# Tuning a minibinder against a Bacteroidota hydroxymyristoyl-ACP dehydratase

A strand-borne lysine is the landmark of this site on hydroxymyristoyl-ACP dehydratase, a fatty acid synthesis enzyme, here from Bacteroidota. It offers a charged tip and a long aliphatic stem beside a patch of methionine and phenylalanine. All structures here are computed, as is every verdict on whether a substitution strengthens, weakens or maintains binding.

Target sequence: MLETKTFPKPEDILPHDKPMSLVDKITKFEYGLFLEAKTSFDPSSFFFQGHFTDNPITPGIILIETMFQTCGLYLRLSAEHSKEFQVIQGRAVKVKEASFLKEVKPNEEMTITVNYKHRMMNFFSFDCYIMLNDKVVCKSELVLS

Starting binder, 64 residues: QPLIFKTKEEAIEFFASNEEYFEDLVENMRDYKAQGQEFSKKMLEEYEEAQEIFYKKHGKRYEL

The landmark is the target's Lys94, approached by Glu27, Asn28 and Asp31 on the binder's second helix. The binder's Leu25, Met29 and Tyr32 cover the patch formed by the target's Met120, Met121 and Phe123, while its N-terminal loop lies along the strand carrying Lys117. This design is the first lead.

## Step 1: Leu3→Lys + Asp31→Leu + Gln51→Asn

The variant scores level with the current lead. Lys3 keeps the hydrogen bond to the target's Lys117, which involves only backbone atoms. Leu31 trades a salt bridge to Lys94 for nonpolar contact with Val93 and Lys94, while some contacts with the methionines lapse elsewhere. Position 51 stays off the interface.

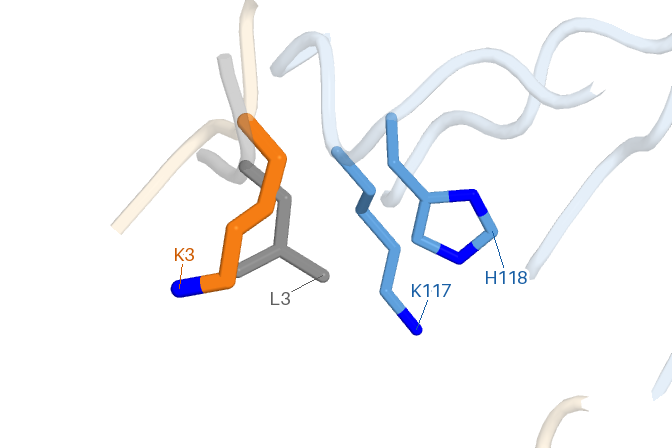
Leu3→Lys beside Lys117 and His118, with the old side chain gray, the new one orange and target residues blue. Throughout, dashed lines are the polar contacts of just the one model drawn; a bond that most other predictions lack is treated as absent in the text.

## Step 2: Ile4→Phe + Gln37→Gly + Met43→Glu

Predicted binding is essentially unchanged. Phe4, in the N-terminal loop, rests more fully against the target's Gly32 and reaches Tyr116. Glu43, on the third helix, stays against Met121 and hydrogen-bonds to Asn122, but Gly37 gives up Arg91. Gains and losses may cancel, and the lead stands.

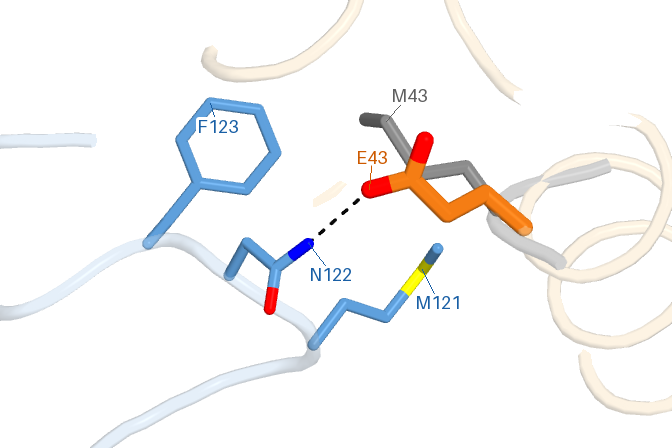
Met43→Glu with the target's Met121, Asn122 and Phe123.

## Step 3: Glu27→Asp + Asp31→Ile

This pair scores far above the current lead and replaces it. The shorter Asp27 retains the salt bridge to the target's Lys94, while Ile31 swaps its own for contact with Val93 and Lys94. The binder's Tyr21 also gains His118.

Plausibly, the lysine is well served by an acid at its tip and hydrocarbon along its stem. Yet Leu31 touched the same residues in step 1 without benefit, so shape or the accompanying substitutions must matter too.

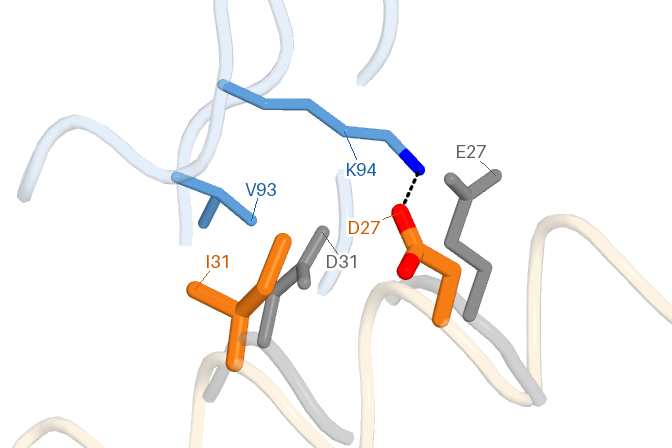
Asp31→Ile and Glu27→Asp facing the target's Val93 and Lys94.

## Step 4: Ala11→Glu + Asp27→Glu + Glu46→Asp

The score hardly moves, so the lead is kept. Glu11, on the first helix, adds a salt bridge to the target's Arg119 and a hydrogen bond to the Met121 backbone, perhaps offset by the binder's Lys8 now nearing that arginine. Asp46 settles against Met121. Glu27 still pairs with Lys94, suggesting that either acid can serve.

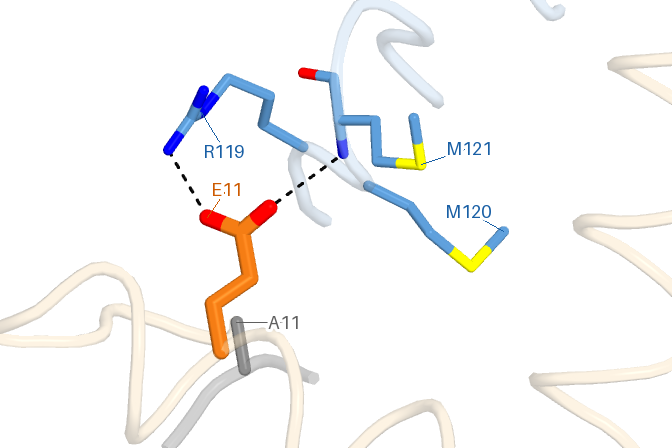
Ala11→Glu near the target's Arg119, Met120 and Met121.

## Step 5: Ala16→Gly + Tyr47→Phe + Tyr62→Phe

The result is a better predicted binder and becomes the current lead. Positions 16 and 62 make no lasting contact with the target, and position 47 only grazes Met121, with or without its hydroxyl. The binder's Met43 now reaches Phe123, perhaps through a small shift of the third helix, but the contacts do not reveal which substitution helps.

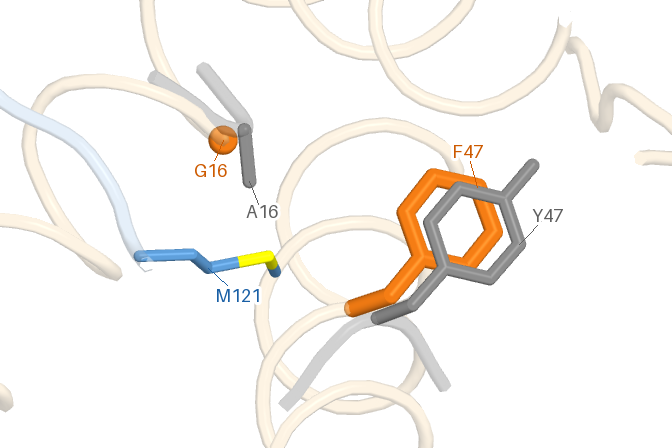
Tyr47→Phe and Ala16→Gly, with the target's Met121.

## Step 6: Asp24→Tyr + Met29→Phe + Met43→Leu

The variant scores far below the current lead, and cannot be placed reliably on the target. In the lead, Asp24 pairs with Lys94 and Lys96, and both binder methionines lie against Met121 and Phe123. Losing the charge and replacing flexible chains with stiffer shapes could each hurt, but new contacts cannot be read.

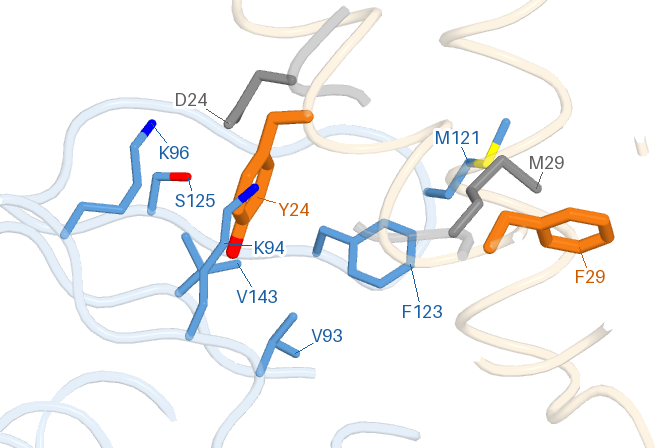
Asp24→Tyr and Met29→Phe laid onto the earlier design's pose, near the target's Lys94, Lys96, Met121 and Phe123.

## Step 7: Phe15→Tyr + Tyr32→Leu + Phe47→Asn

This design is predicted to bind far worse. Tyr15 leaves the target's His118 and hydrogen-bonds to the Arg119 backbone. Leu32 still meets Phe123, and Asn47 still skims Met121. The contacts explain little, though removing the rings at 32 and 47 may loosen the binder's own packing.

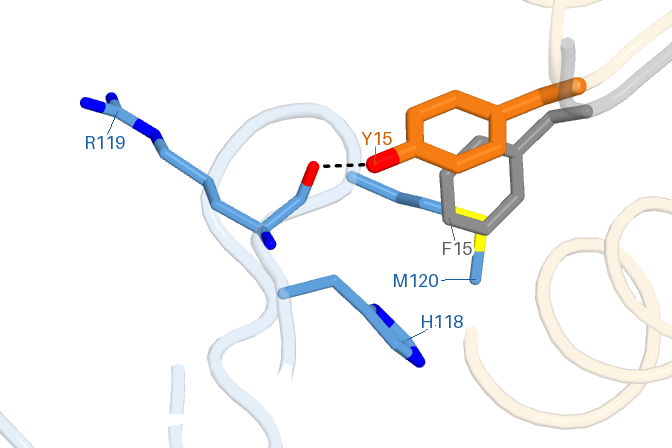
Phe15→Tyr beside the target's His118, Arg119 and Met120.

## Step 8: Gln1→Ser + Glu38→Lys

The variant ties with the current lead, which stays. Neither loop position engages the target before or after, which probably explains why even a charge reversal is tolerated.

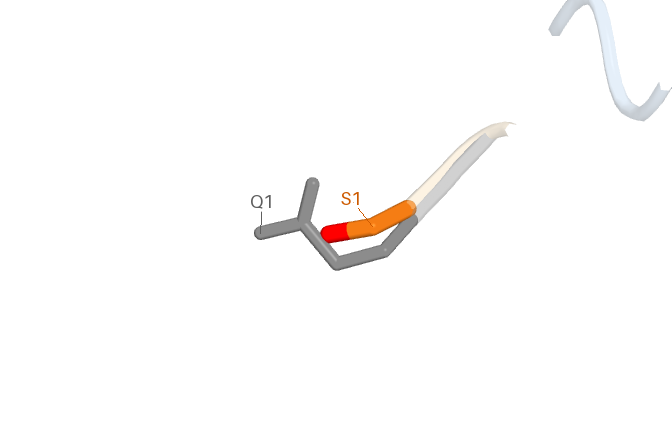
Gln1→Ser, with no target residue close enough to draw.

## Step 9: Gln1→Ser + His58→Phe

By the score, this pair is equivalent to the lead and is not adopted. Position 58, on the third helix, remains clear of the target, as does the N-terminal residue, so the added hydrophobic ring finds no partner there.

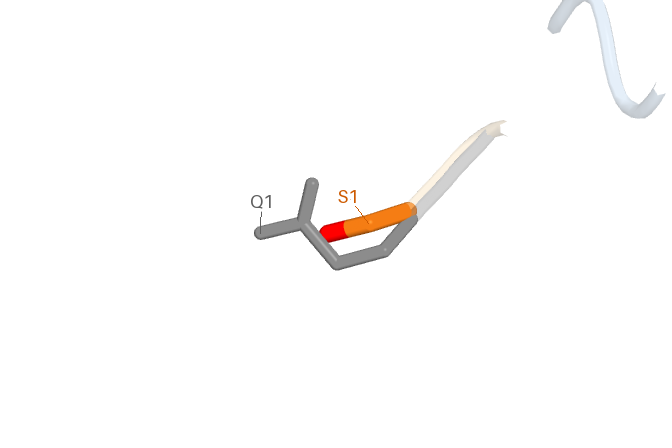
Gln1→Ser in this variant, with no target residue within drawing range.

## Step 10: Asp24→Ser + Glu46→Asp

The design is far inferior by the score. Ser24 only brushes the target's Lys94 and Lys96, where aspartate formed salt bridges, and the binder's Met43 slips off Phe123. Asp46 remains marginal to Met121 and was tolerated in step 4, making the lost charge at 24 the likelier cause.

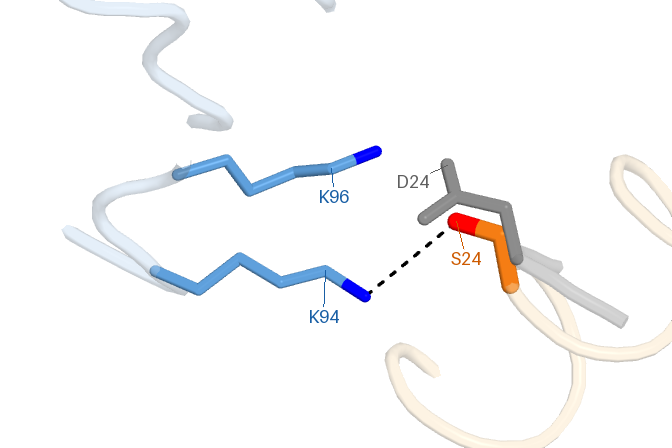
Asp24→Ser opposite the target's Lys94 and Lys96.

## Step 11: Asn28→His + Ile31→Val

These substitutions give a poorer predicted binder. His28 keeps the target's Phe123 and reaches Val143, but no longer hydrogen-bonds to Lys94. Val31, a carbon shorter, touches Val93 alone. Both changes appear to relax the hold on the lysine.

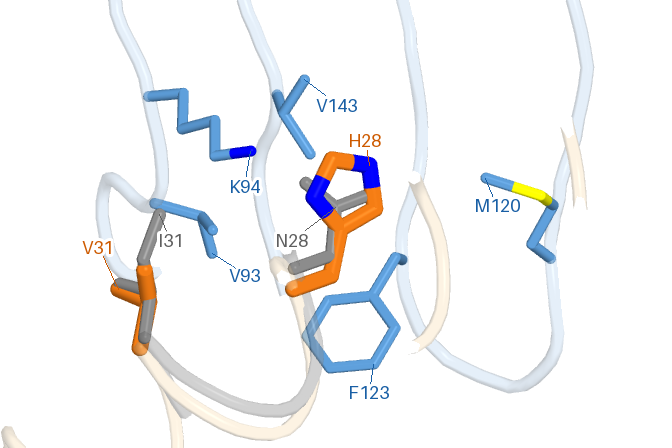
Asn28→His and Ile31→Val among the target's Val93, Lys94, Phe123 and Val143.

## Step 12: Tyr21→Phe + Asp27→Ala + Glu46→Ser

The variant falls far below the current lead in score. Phe21 preserves contact with the target's His118, and Ser46 sits against Met121. Ala27, however, cannot form the salt bridge to Lys94, the most evident loss. The binder's Ile31 also parts from that lysine, and Met43 from Met121.

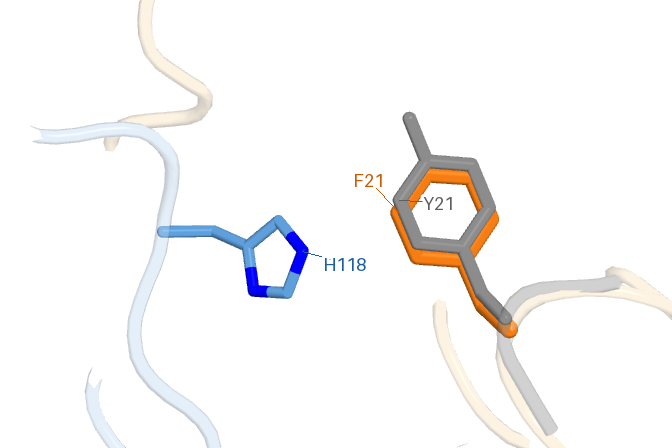
Tyr21→Phe next to the target's His118.

## Step 13: Asp24→Glu + Asp27→Glu + Ile31→Leu

Although conservative, this set is predicted to bind worse. The salt bridges survive and Leu31 still covers the target's Val93 and Lys94, but the longer Glu24 approaches Glu141, a like charge. Since Glu27 was tolerated in step 4, that repulsion or the altered branching at 31 is more suspect.

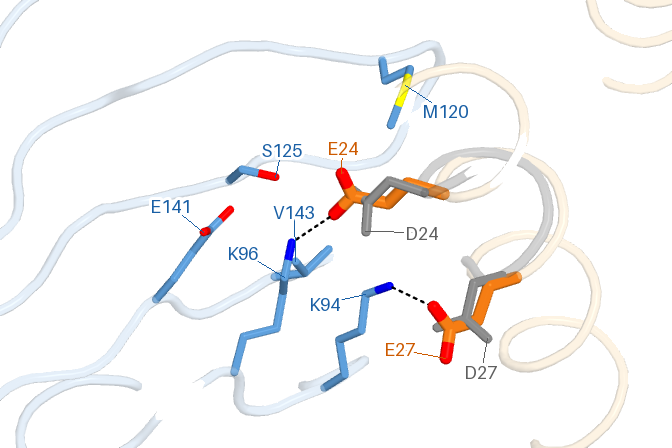
Asp24→Glu and Asp27→Glu near the target's Lys94, Lys96 and Glu141.

## Step 14: Asn28→Asp + Met43→Gln + Phe47→Gln

The combination is a far poorer predicted binder. Asp28 turns the hydrogen bond to the target's Lys94 into a salt bridge, but puts a charge against Phe123 and close to the binder's other acids, which may be costly. Gln43 keeps Met121 and loses Phe123, while Gln47 replaces a hydrophobic ring at the rim. Blame cannot be apportioned.

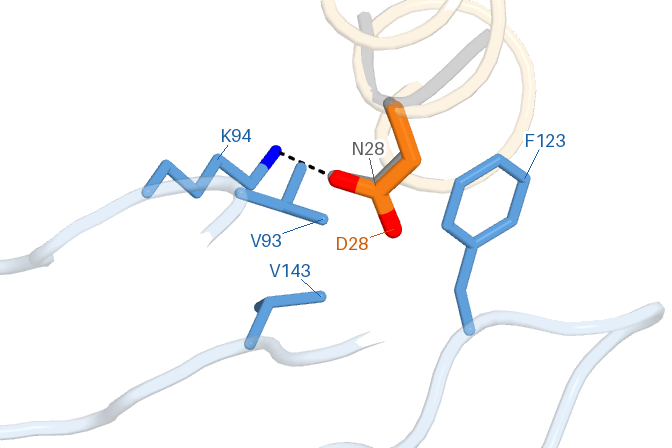
Asn28→Asp among the target's Val93, Lys94, Phe123 and Val143.

## Step 15: Asp27→Ser + Ile31→His

This pair scores far below the current lead. Ser27 offers the target's Lys94 a neutral hydrogen bond in place of a salt bridge, and His31 makes only glancing contact with Val93 and Lys94. The lysine seemingly loses support at both tip and stem, and the binder's Asp24 now lies near the like-charged Glu141.

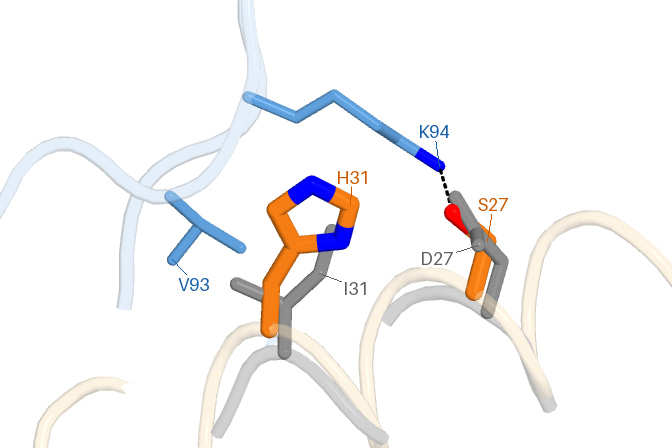
Ile31→His and Asp27→Ser facing the target's Val93 and Lys94.

## Step 16: Ile12→Phe + Asn28→Leu

Binding is predicted to be far worse. Phe12, on the first helix, loses a faint contact with the target's Met120. Leu28 touches Lys94, Phe123 and Val143 but cannot hydrogen-bond, and the binder's Asp24 also loses its salt bridge to Lys94. As with His28, wider contact does not seem to repay the missing polar bond.

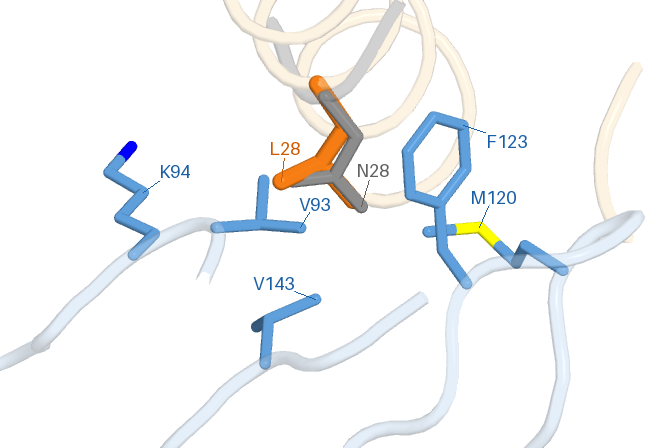
Asn28→Leu near the target's Lys94, Met120, Phe123 and Val143.

## Step 17: Phe15→Thr + Tyr32→Trp + Met43→Gln

The variant is inferior by the score. Trp32 spreads from the target's Phe123 onto Arg91, Val93 and Ser145, but Thr15 loses His118 and Gln43 loses Phe123. Those losses may outweigh the larger ring, whose own effect is not isolated.

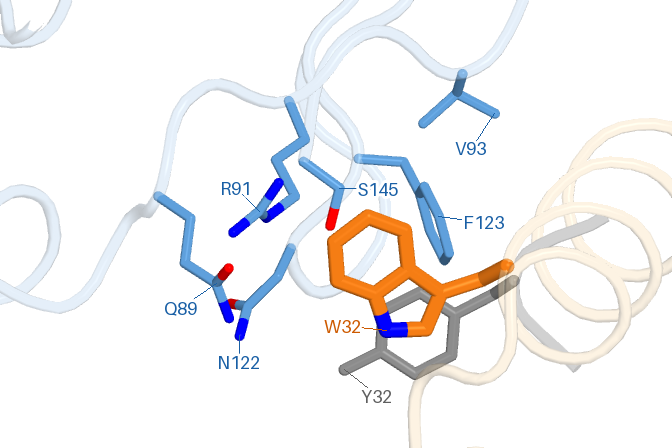
Tyr32→Trp among the target's Arg91, Val93, Phe123 and Ser145.

## What this target wants from a binder

The best design is that of step 5, carrying Ala16→Gly + Glu27→Asp + Asp31→Ile + Tyr47→Phe + Tyr62→Phe. It scores far above the start, and its interface is modelled with confidence.

Final sequence: QPLIFKTKEEAIEFFGSNEEYFEDLVDNMRIYKAQGQEFSKKMLEEFEEAQEIFYKKHGKRFEL

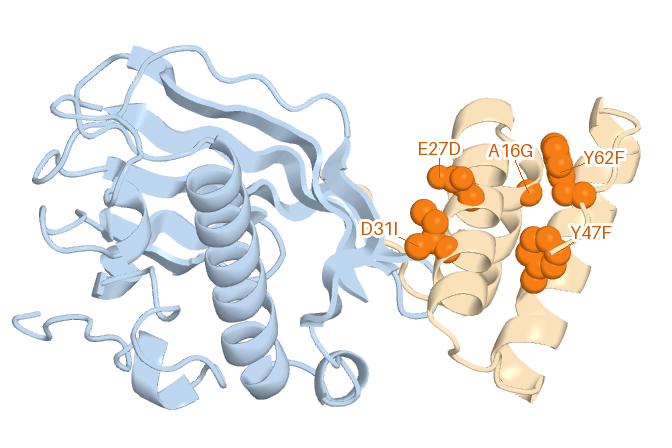
The final complex, target pale blue and binder pale orange, with side chains that differ from the start as orange spheres.

The predictions favor a second helix that surrounds the target's Lys94. Binder position 24 suits aspartate, which also pairs with Lys96, and position 27 suits either acid. Asparagine at 28 supplies a neutral hydrogen bond, and isoleucine at 31 covers Val93 and the lysine.

Alongside, the binder's Leu25, Met29, Tyr32 and Met43 provide hydrophobic cover for the Met120, Met121 and Phe123 patch. The rings of Phe15 and Tyr21 meet His118, and the backbone at position 3 bonds to Lys117. Positions 1, 38 and 58 appear permissive.

The predictions argue against neutralizing 24 or 27, extending an acid toward the target's Glu141, replacing Asn28, or putting a smaller or polar residue at 31. Variants with polar residues at 47 also scored poorly. Because substitutions came in groups, these preferences are inferences, and added contacts alone were no reliable sign of better predicted binding.